Side chains at the interface between an antibody Fv and a cold shock protein

The target was a CspA-family cold shock protein from Pedobacter: MKRIGKIINLNYALGIGEISDRNDQEIFFDIADISGVAEPNCTVQFEIEMKLQGLRAIKVIPIDSSN

The starting binder was an antibody Fv: VH: QVQLVQSGAEVKKPGASVKVSCKASGYNFTNLIIHWVRQAPGQRLEWMGDIVPVVDDTGYNQKFKGRVTITRDTSASTAYMELSSLRSEDTAVYYCARMPKNGNPSWGQGTLVTVSS VL: DIVMTQSPLSLPVTPGEPASISCRSRQSLLRSNGYIYLAWYLQKPGQSPQLLIYKVSNRASGVPDRFSGSGSGTDFTLKISRVEAEDVGVYYCFQKDGWKLTFGGGTKLEIK

This is the structural model for those sequences.
């Protein structure tokens, strides 16, 4: 089930990003799991999966990118 | 690049509804976010809402929530904005627009909607 | 909701002279990620709006370097170092707050 959100934080030292949806619900993702370039305020589609670290966004794909 | 072409001008009576179309070309429609913005005569630009076609997700300006409905037809690469219960103050030029994160925006040509009795 | 106020509302300028347009927000536009997504648009007569400046100070592709943007927090400025006849129109500051778009009230730049 695909969801939509915006990247609100990127911690490159930890390799972890954070997505917020239209309802201000937040979820972490591993930066390595993004298809394409991860940038702050980038709109992404994603799915949710429970991992050992807790609930995580997976299959993170930027949309409405420039060019 | 992305081209947005809107339906033609409309004249409506108070209480009616209007549905404006916005056909996108030159890019994958499902990879766009389409915004709707209006401008009444002599007034500022006013955001109405948006749609994310790939997941059929919409967001609305609370000012218009309850009267505006934004939809899409992916097979026609077209977004729609429908405004119901029209009033004279809804007379405006209605624009669809794409505002990519790091690129130049694309705006439709505008659709004049006139509400008069 | 974020309210943005522009000044002046009308700005007559002699060609070749500088122009300065102010945009103020009631709340800081600084995001927790350290960015400000404040942009400037020009709407020429009879045309759709066109982007001039994004993220406070970055010129959009094709925009002459006589246009510059600056500011921080709640106060933002668009400057035109030397106004040309083609610069007439209404200038809007514009802010993308998460999912919501907010426009300033506009500044009409006129020649003479």
């Amino acid at each position: 089930m695909k969801r939509i959100g915006k990247i609100i934080n990127l911690n490159y030292a930890l390799g972890i990003g954070e997505i917020s949806d239209r309802n201000d619900q937040e979820i972490f993702f591993d930066i390595a799991d993004i298809s394409g370039v991860a940038e702050p305020n980038c709109t992404v589609q994603f799915e949710i999966e429970m991992k050992l670290q807790g609930l995580r966004a997976i299959k993170v794909i930027p949309i409405d990118s420039s060019n | 690049q992305v081209q947005l072409v809107q339906s033609g001008a409309e004249v409506k009576k108070p209480g009616a509804s209007v549905k404006v179309s916005c056909k996108a070309s030159g890019y994958n429609f499902t990879n766009l976010i389409i915004h709707w913005v209006r401008q009444a005569p002599g007034q500022r630009l006013e955001w109405m809402g948006d749609i994310v076609p790939v997941v059929d997700d919409t967001g609305y300006n609370q000012k218009f929530k309850g009267r505006v409905t934004i939809t899409r037809d992916t097979s026609a690469s077209t977004a729609y904005m429908e405004l119901s219960s029209l009033r004279s103050e809804d007379t405006a030029v209605y624009y669809c627009a794409r505002m990519p994160k790091n690129g130049n925006p694309s705006w439709g040509q505008g659709t004049l909607v006139t509400v008069s009795s | 909701d974020i309210v943005m106020t522009q000044s002046p509302l009308s700005l007559p300028v002699t060609p070749g002279e500088p122009a300065s347009i102010s945009c103020r927000s009631r709340q800081s536009l600084l995001r927790s990620n350290g960015y400000i997504y404040l942009a400037w648009y020009l709407q020429k007569p009879g045309q759709s709006p066109q982007l001039l400046i994004y993220k406070v100070s970055n010129r959009a592709s094709g925009v002459p370097d006589r246009f510059s943007g600056s500011g921080s927090g709640t106060d933002f400025t668009l400057k035109i170092s030397r106004v040309e006849a083609e610069d007439v129109g209404v200038y809007y500051c514009f802010q993308k707050d998460g999912w919501k778009l907010t426009f300033g009230g506009g500044t009409k730049l006129e020649i003479k």

Residues are numbered sequentially along each chain, without an antibody numbering scheme. All structures were computed, and the effect of each mutation was inferred from the predicted interface, so nothing here was measured.

The site spanned several strands and loops of the target. The heavy chain covered the target's I4, T43 and I63 and formed salt bridges to its R22, E39 and D64. The light chain reached the target's P40 and N41, while light-chain W99 lay across target residues I4 to K6, D21, R22 and T43. Each mutant was made from the best design so far, called the parent, and compared with it.

The first mutant carried heavy-chain K101N, in CDR-H3. The lysine had formed a salt bridge with the target's E39, rested against N41 and C42, and made a backbone hydrogen bond with D64. The mutant was predicted to associate with the target more readily, and it became the parent. Asparagine gave up the salt bridge, kept the backbone bond and lay against the target's C42 and S65, while heavy-chain R98 and P100 settled against D64. A shorter polar side chain may have let the loop seat more closely.

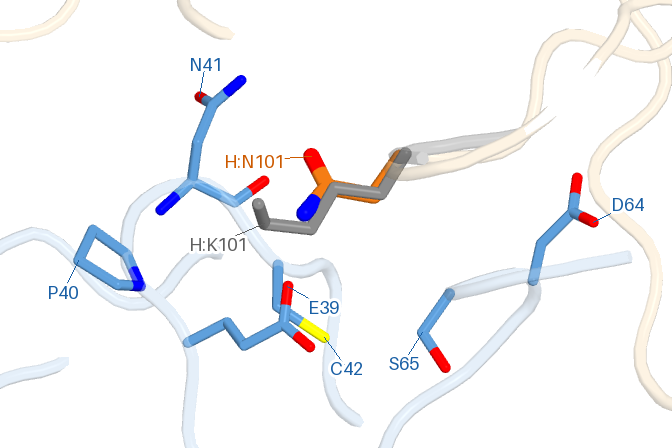
Heavy-chain K101N is shown near the target's E39, N41, C42, D64 and S65, with the old side chain gray, the new one orange and target residues blue. Throughout, dashed lines are the polar contacts of just the one model drawn; the discussion ignores those that don't recur across predictions.

The next mutant combined light-chain Y37F, in CDR-L1, with light-chain D97I, in CDR-L3. The tyrosine had leaned on the target's N41, which the aspartate only grazed. The mutant was predicted to bind more strongly, and both mutations were carried forward. Phenylalanine touched the target's P40 as well as N41, while isoleucine remained peripheral. Heavy-chain N101 traded its bond with the target's D64 for one to the N41 backbone. Less polar surroundings may have suited this target loop, but neither mutation could be credited alone.

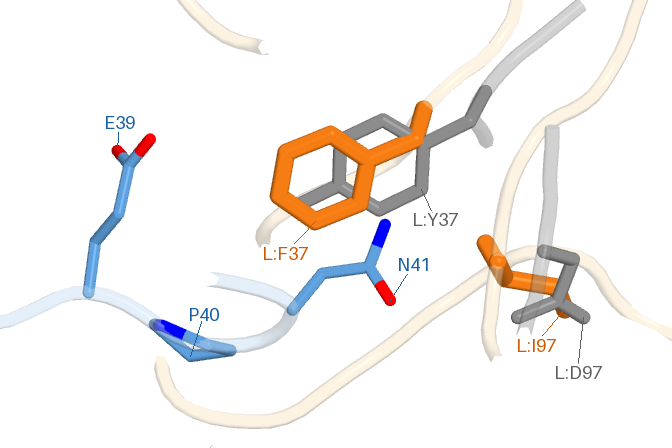
Light-chain Y37F and D97I are shown with the target's E39, P40 and N41.

Heavy-chain M99K changed a CDR-H3 methionine that had no steady contact with the target. The modelled grip was far looser than the parent's, and the mutation was dropped. Lysine made no steady contact either, but heavy-chain N101, N102 and N104 lost hydrogen bonds to the target's N41, S65 and N67. The methionine probably supported the loop from within, where a charge would be costly.

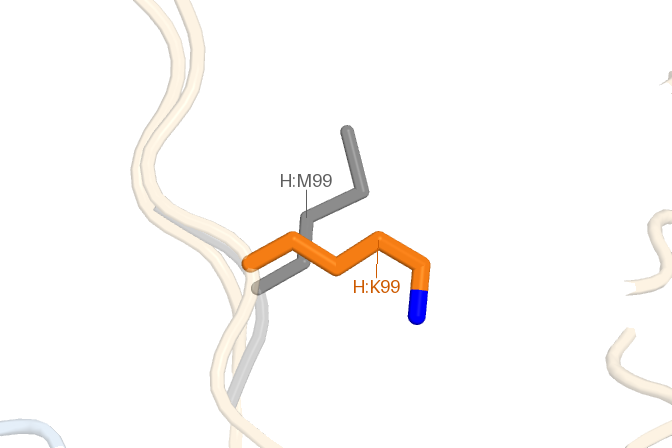
Heavy-chain M99K is shown with no target residue close enough to be drawn.

Heavy-chain I33F altered CDR-H1, where isoleucine had nestled against the target's T43, I63 and D64 and bonded to D64 through its backbone. Predicted binding was severely compromised, so the parent stayed. Phenylalanine kept only the T43 contact, and heavy-chain N31 and R98 also lost contacts with the target's D64. The ring was probably too bulky for a space that fitted isoleucine.

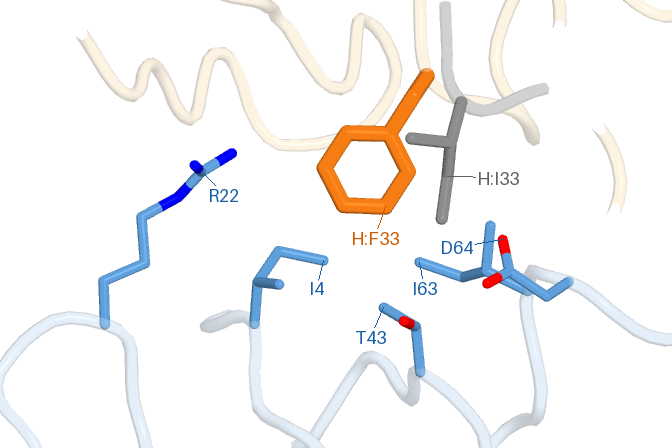
Heavy-chain I33F is shown with the target's I4, R22, T43, I63 and D64.

Light-chain F37L replaced the ring lying against the target's P40 and N41. On balance, predicted binding was unaffected, and phenylalanine was retained. Leucine still touched the target's N41 but no longer P40, and CDR-H3 lost hydrogen bonds to the target's tail, S65 to N67. Apparently neither an aromatic ring nor those bonds were essential.

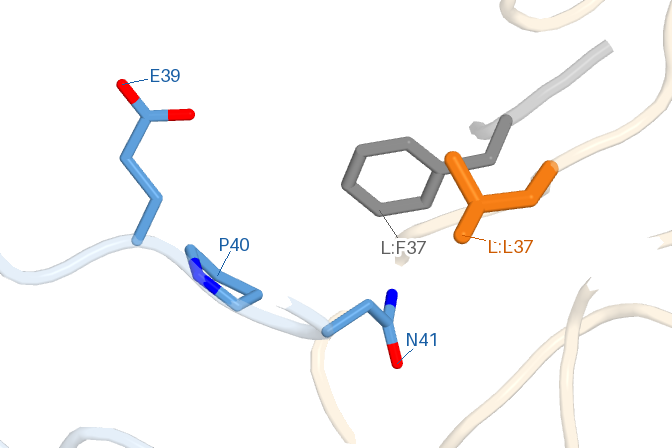
Light-chain F37L is shown with the target's E39, P40 and N41.

Heavy-chain V55K, in CDR-H2, was paired with light-chain N33S, in CDR-L1. The valine had rested on the target's K2 and I4, and the asparagine had brushed L10, Y12 and P40. This mutant was predicted to associate less readily and was discarded. Lysine kept the valine's partners, and serine made only glancing contacts, but light-chain F37 lost the target's P40 and N41, and light-chain Y35 lost E39. Repulsion from the target's K2 or a shift in CDR-L1 could have been responsible; the pair did not separate them.

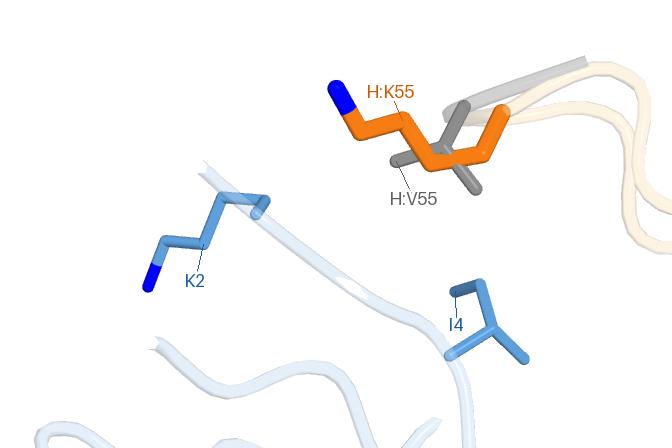
Heavy-chain V55K is shown with the target's K2 and I4.

Heavy-chain D50G removed a CDR-H2 side chain that formed a salt bridge with the target's R22. The mutant was expected to bind far less strongly and was set aside. It could not be placed on the target with confidence, so no new contacts could be read. Glycine presumably left the arginine without an important counter-charge.

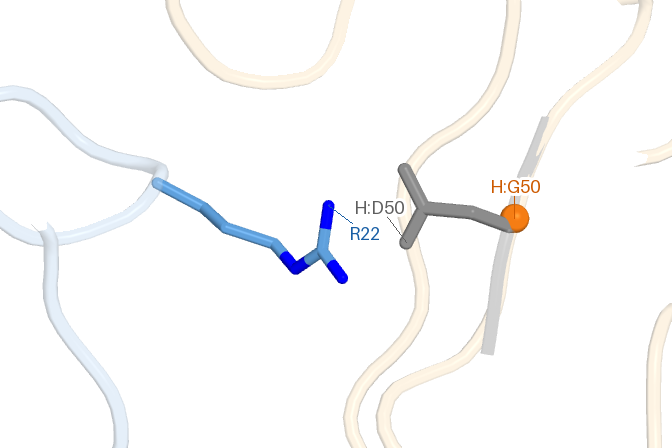
Heavy-chain D50G is laid onto the parent's pose, beside the target's R22.

Heavy-chain D50Y put a large aromatic residue in place of the same partner of the target's R22. The computed grip was far looser than the parent's, and aspartate stayed. Again no reliable arrangement of the complex emerged. Since tiny and large neutral residues fared alike, the missing negative charge was the simplest explanation.

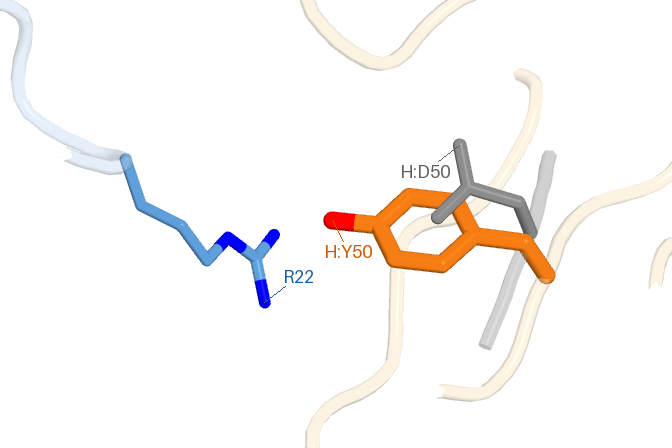
Heavy-chain D50Y is shown with the target's R22.

Heavy-chain N31Q lengthened a CDR-H1 residue whose backbone was hydrogen-bonded to that of the target's D64. Predicted binding was essentially untouched, and the parent was kept. Glutamine preserved the bond, although CDR-H3 contacts with the target's tail shifted or vanished. A bond between backbones probably asked little of the side chain.

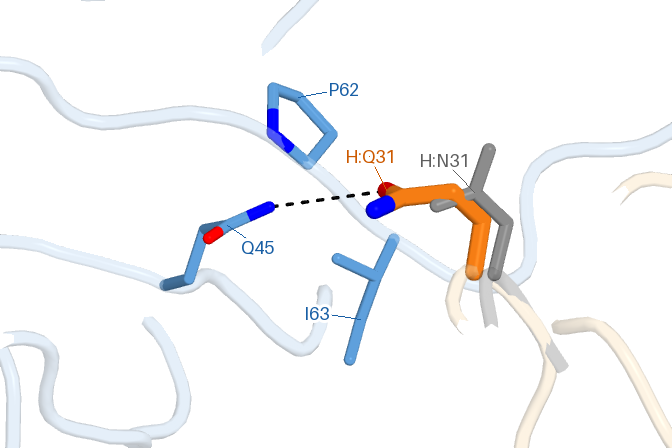
Heavy-chain N31Q is shown with the target's Q45, P62 and I63.

Light-chain Y35M replaced a CDR-L1 tyrosine that lay against the target's E39 and P40. The net prediction was about the same binding, so tyrosine remained. Methionine touched only P40, and heavy-chain N101 gained a hydrogen bond to that proline's backbone. A flexible nonpolar side chain seemed to cover the proline adequately.

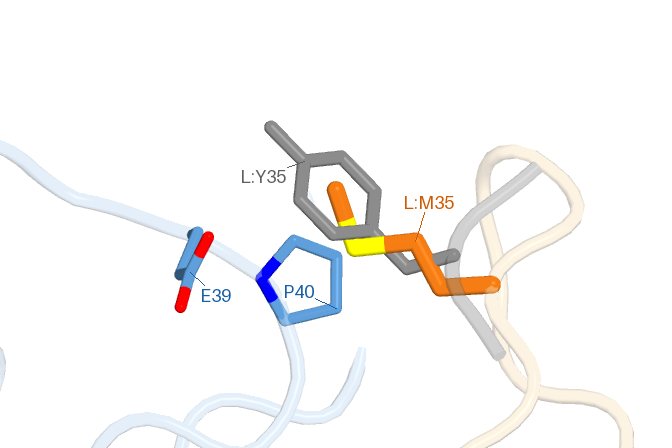
Light-chain Y35M is shown with the target's E39 and P40.

Heavy-chain D57S changed a CDR-H2 aspartate that touched the target's I4 and made its own salt bridge with R22. The mutant was predicted to associate about as readily as the parent and was not adopted. Serine stayed against I4 and hydrogen-bonded to R22 through both side chain and backbone. With heavy-chain D50 still supplying a charge, a neutral polar partner apparently sufficed here.

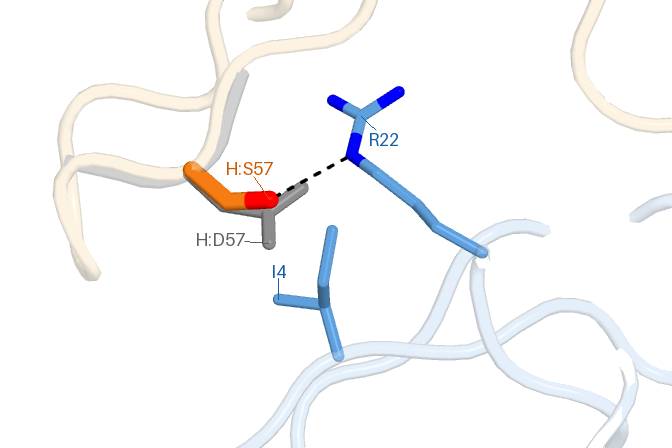
Heavy-chain D57S is shown with the target's I4 and R22.

Heavy-chain N101A removed the amide that was hydrogen-bonded to the backbone of the target's N41. The mutant was predicted to bind less strongly, and asparagine was kept. Alanine touched the target's S65 and restored the backbone bond with D64, but the link to N41 disappeared, as did one from light-chain G98. Shortness alone therefore seemed insufficient, and asparagine probably offered a useful combination of modest size and hydrogen bonding.

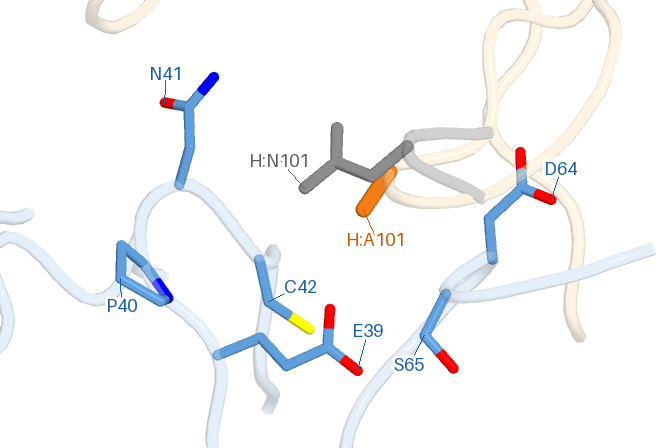
Heavy-chain N101A is shown with the target's N41, C42, D64 and S65.

Light-chain R31L replaced a CDR-L1 arginine that only skimmed the target's P40. The mutant was predicted to grip more tightly and became the parent. Leucine settled against the target's N41, with no other contact changes evident. A compact nonpolar side chain probably covered this loop better than a long, charged one with no steady partner.

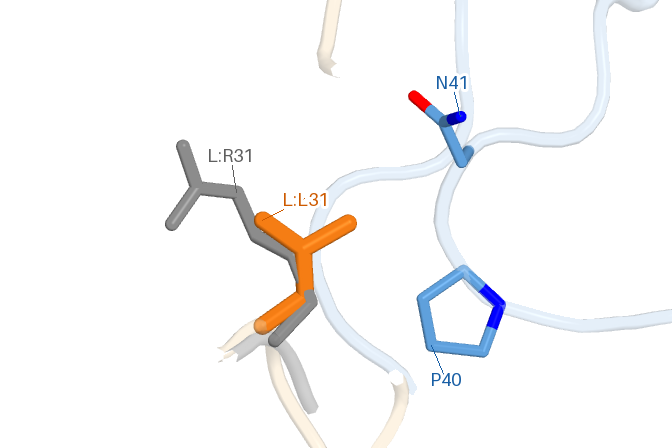
Light-chain R31L is shown with the target's P40 and N41.

Light-chain Y35L and I36T were made together in CDR-L1. The tyrosine had rested against the target's E39 and P40, while the isoleucine had no lasting target contact. Modelled binding was largely untouched, and neither mutation was kept. Leucine preserved both contacts, and threonine gained none. As with methionine, position 35 seemed to manage without a ring.

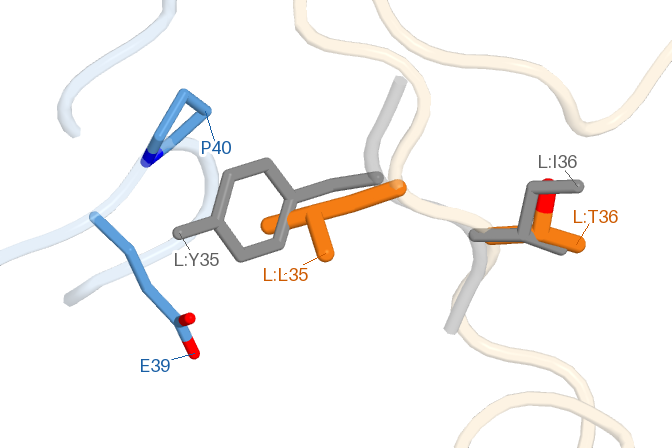
Light-chain Y35L and I36T are shown with the target's E39 and P40.

Light-chain Y35L was also combined with light-chain K96D, in CDR-L3. The tyrosine had touched the target's E39 and P40, and the lysine's backbone had bonded to N41. The prediction was poorer binding, and the parent stood. Both positions kept their contacts, but heavy-chain N102 and N104 lost hydrogen bonds to the target's E39 and N67. Because Y35L had been tolerated in the previous pair, the charge reversal was the likelier cause, although it was not tested alone and the contacts offered no clear mechanism.

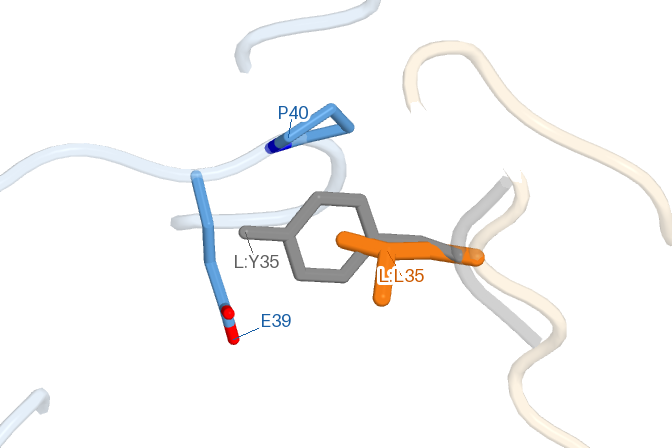
Light-chain Y35L is shown with the target's E39 and P40.

Light-chain I36T was then made by itself, replacing the isoleucine that lacked a steady target contact. The mutant was predicted to associate about as readily as the parent, which was retained. Threonine also stayed clear of the target. This suggested that I36T had not masked an effect of Y35L when the two were paired.

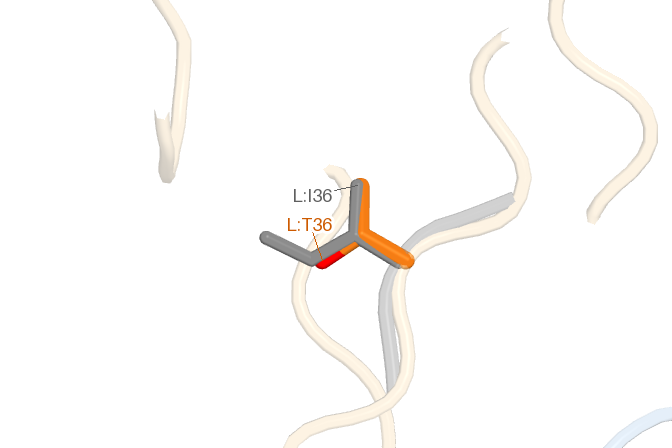
Light-chain I36T is shown with no target residue close enough to be drawn.

The best design carried heavy-chain K101N and light-chain R31L, Y37F and D97I. It was predicted to bind far better than the starting Fv, with a confidently modelled interface.

Its sequence was: VH: QVQLVQSGAEVKKPGASVKVSCKASGYNFTNLIIHWVRQAPGQRLEWMGDIVPVVDDTGYNQKFKGRVTITRDTSASTAYMELSSLRSEDTAVYYCARMPNNGNPSWGQGTLVTVSS VL: DIVMTQSPLSLPVTPGEPASISCRSRQSLLLSNGYIFLAWYLQKPGQSPQLLIYKVSNRASGVPDRFSGSGSGTDFTLKISRVEAEDVGVYYCFQKIGWKLTFGGGTKLEIK

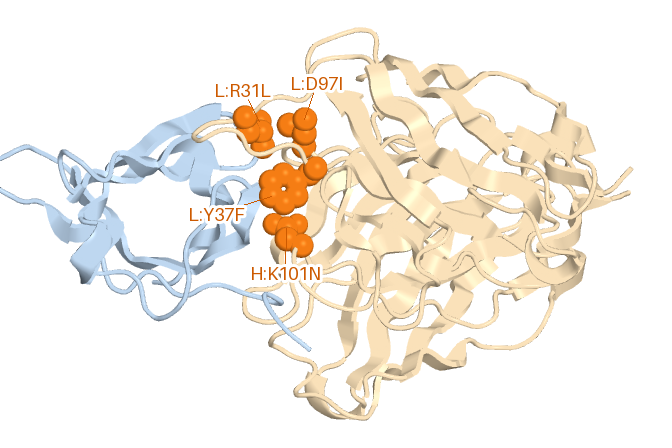
The whole final complex is shown with the target pale blue, the binder pale orange and the side chains that differ from the start as orange spheres.

Overall, the predictions favored an aspartate at heavy-chain 50 facing the target's R22, and a snug aliphatic residue at heavy-chain 33 against its T43, I63 and D64. Around the target's P40 and N41, they favored asparagine at heavy-chain 101 for hydrogen bonding and leucine at light-chain 31 for nonpolar cover. Light-chain 35 and 37 accepted aromatic or aliphatic side chains, and heavy-chain 31 and 57 tolerated the polar replacements tried. Light-chain W99 and the salt bridge from heavy-chain R98 to the target's D64 were present in both the starting and final designs, but were never probed by mutation.

The predictions argued most strongly against losing heavy-chain D50, putting a bulky ring at heavy-chain 33, or replacing heavy-chain M99 with lysine. Alanine at heavy-chain 101 also cost predicted binding. Light-chain K96D, and heavy-chain V55K with light-chain N33S, were likewise changes to avoid, though the evidence against them came only from paired mutations.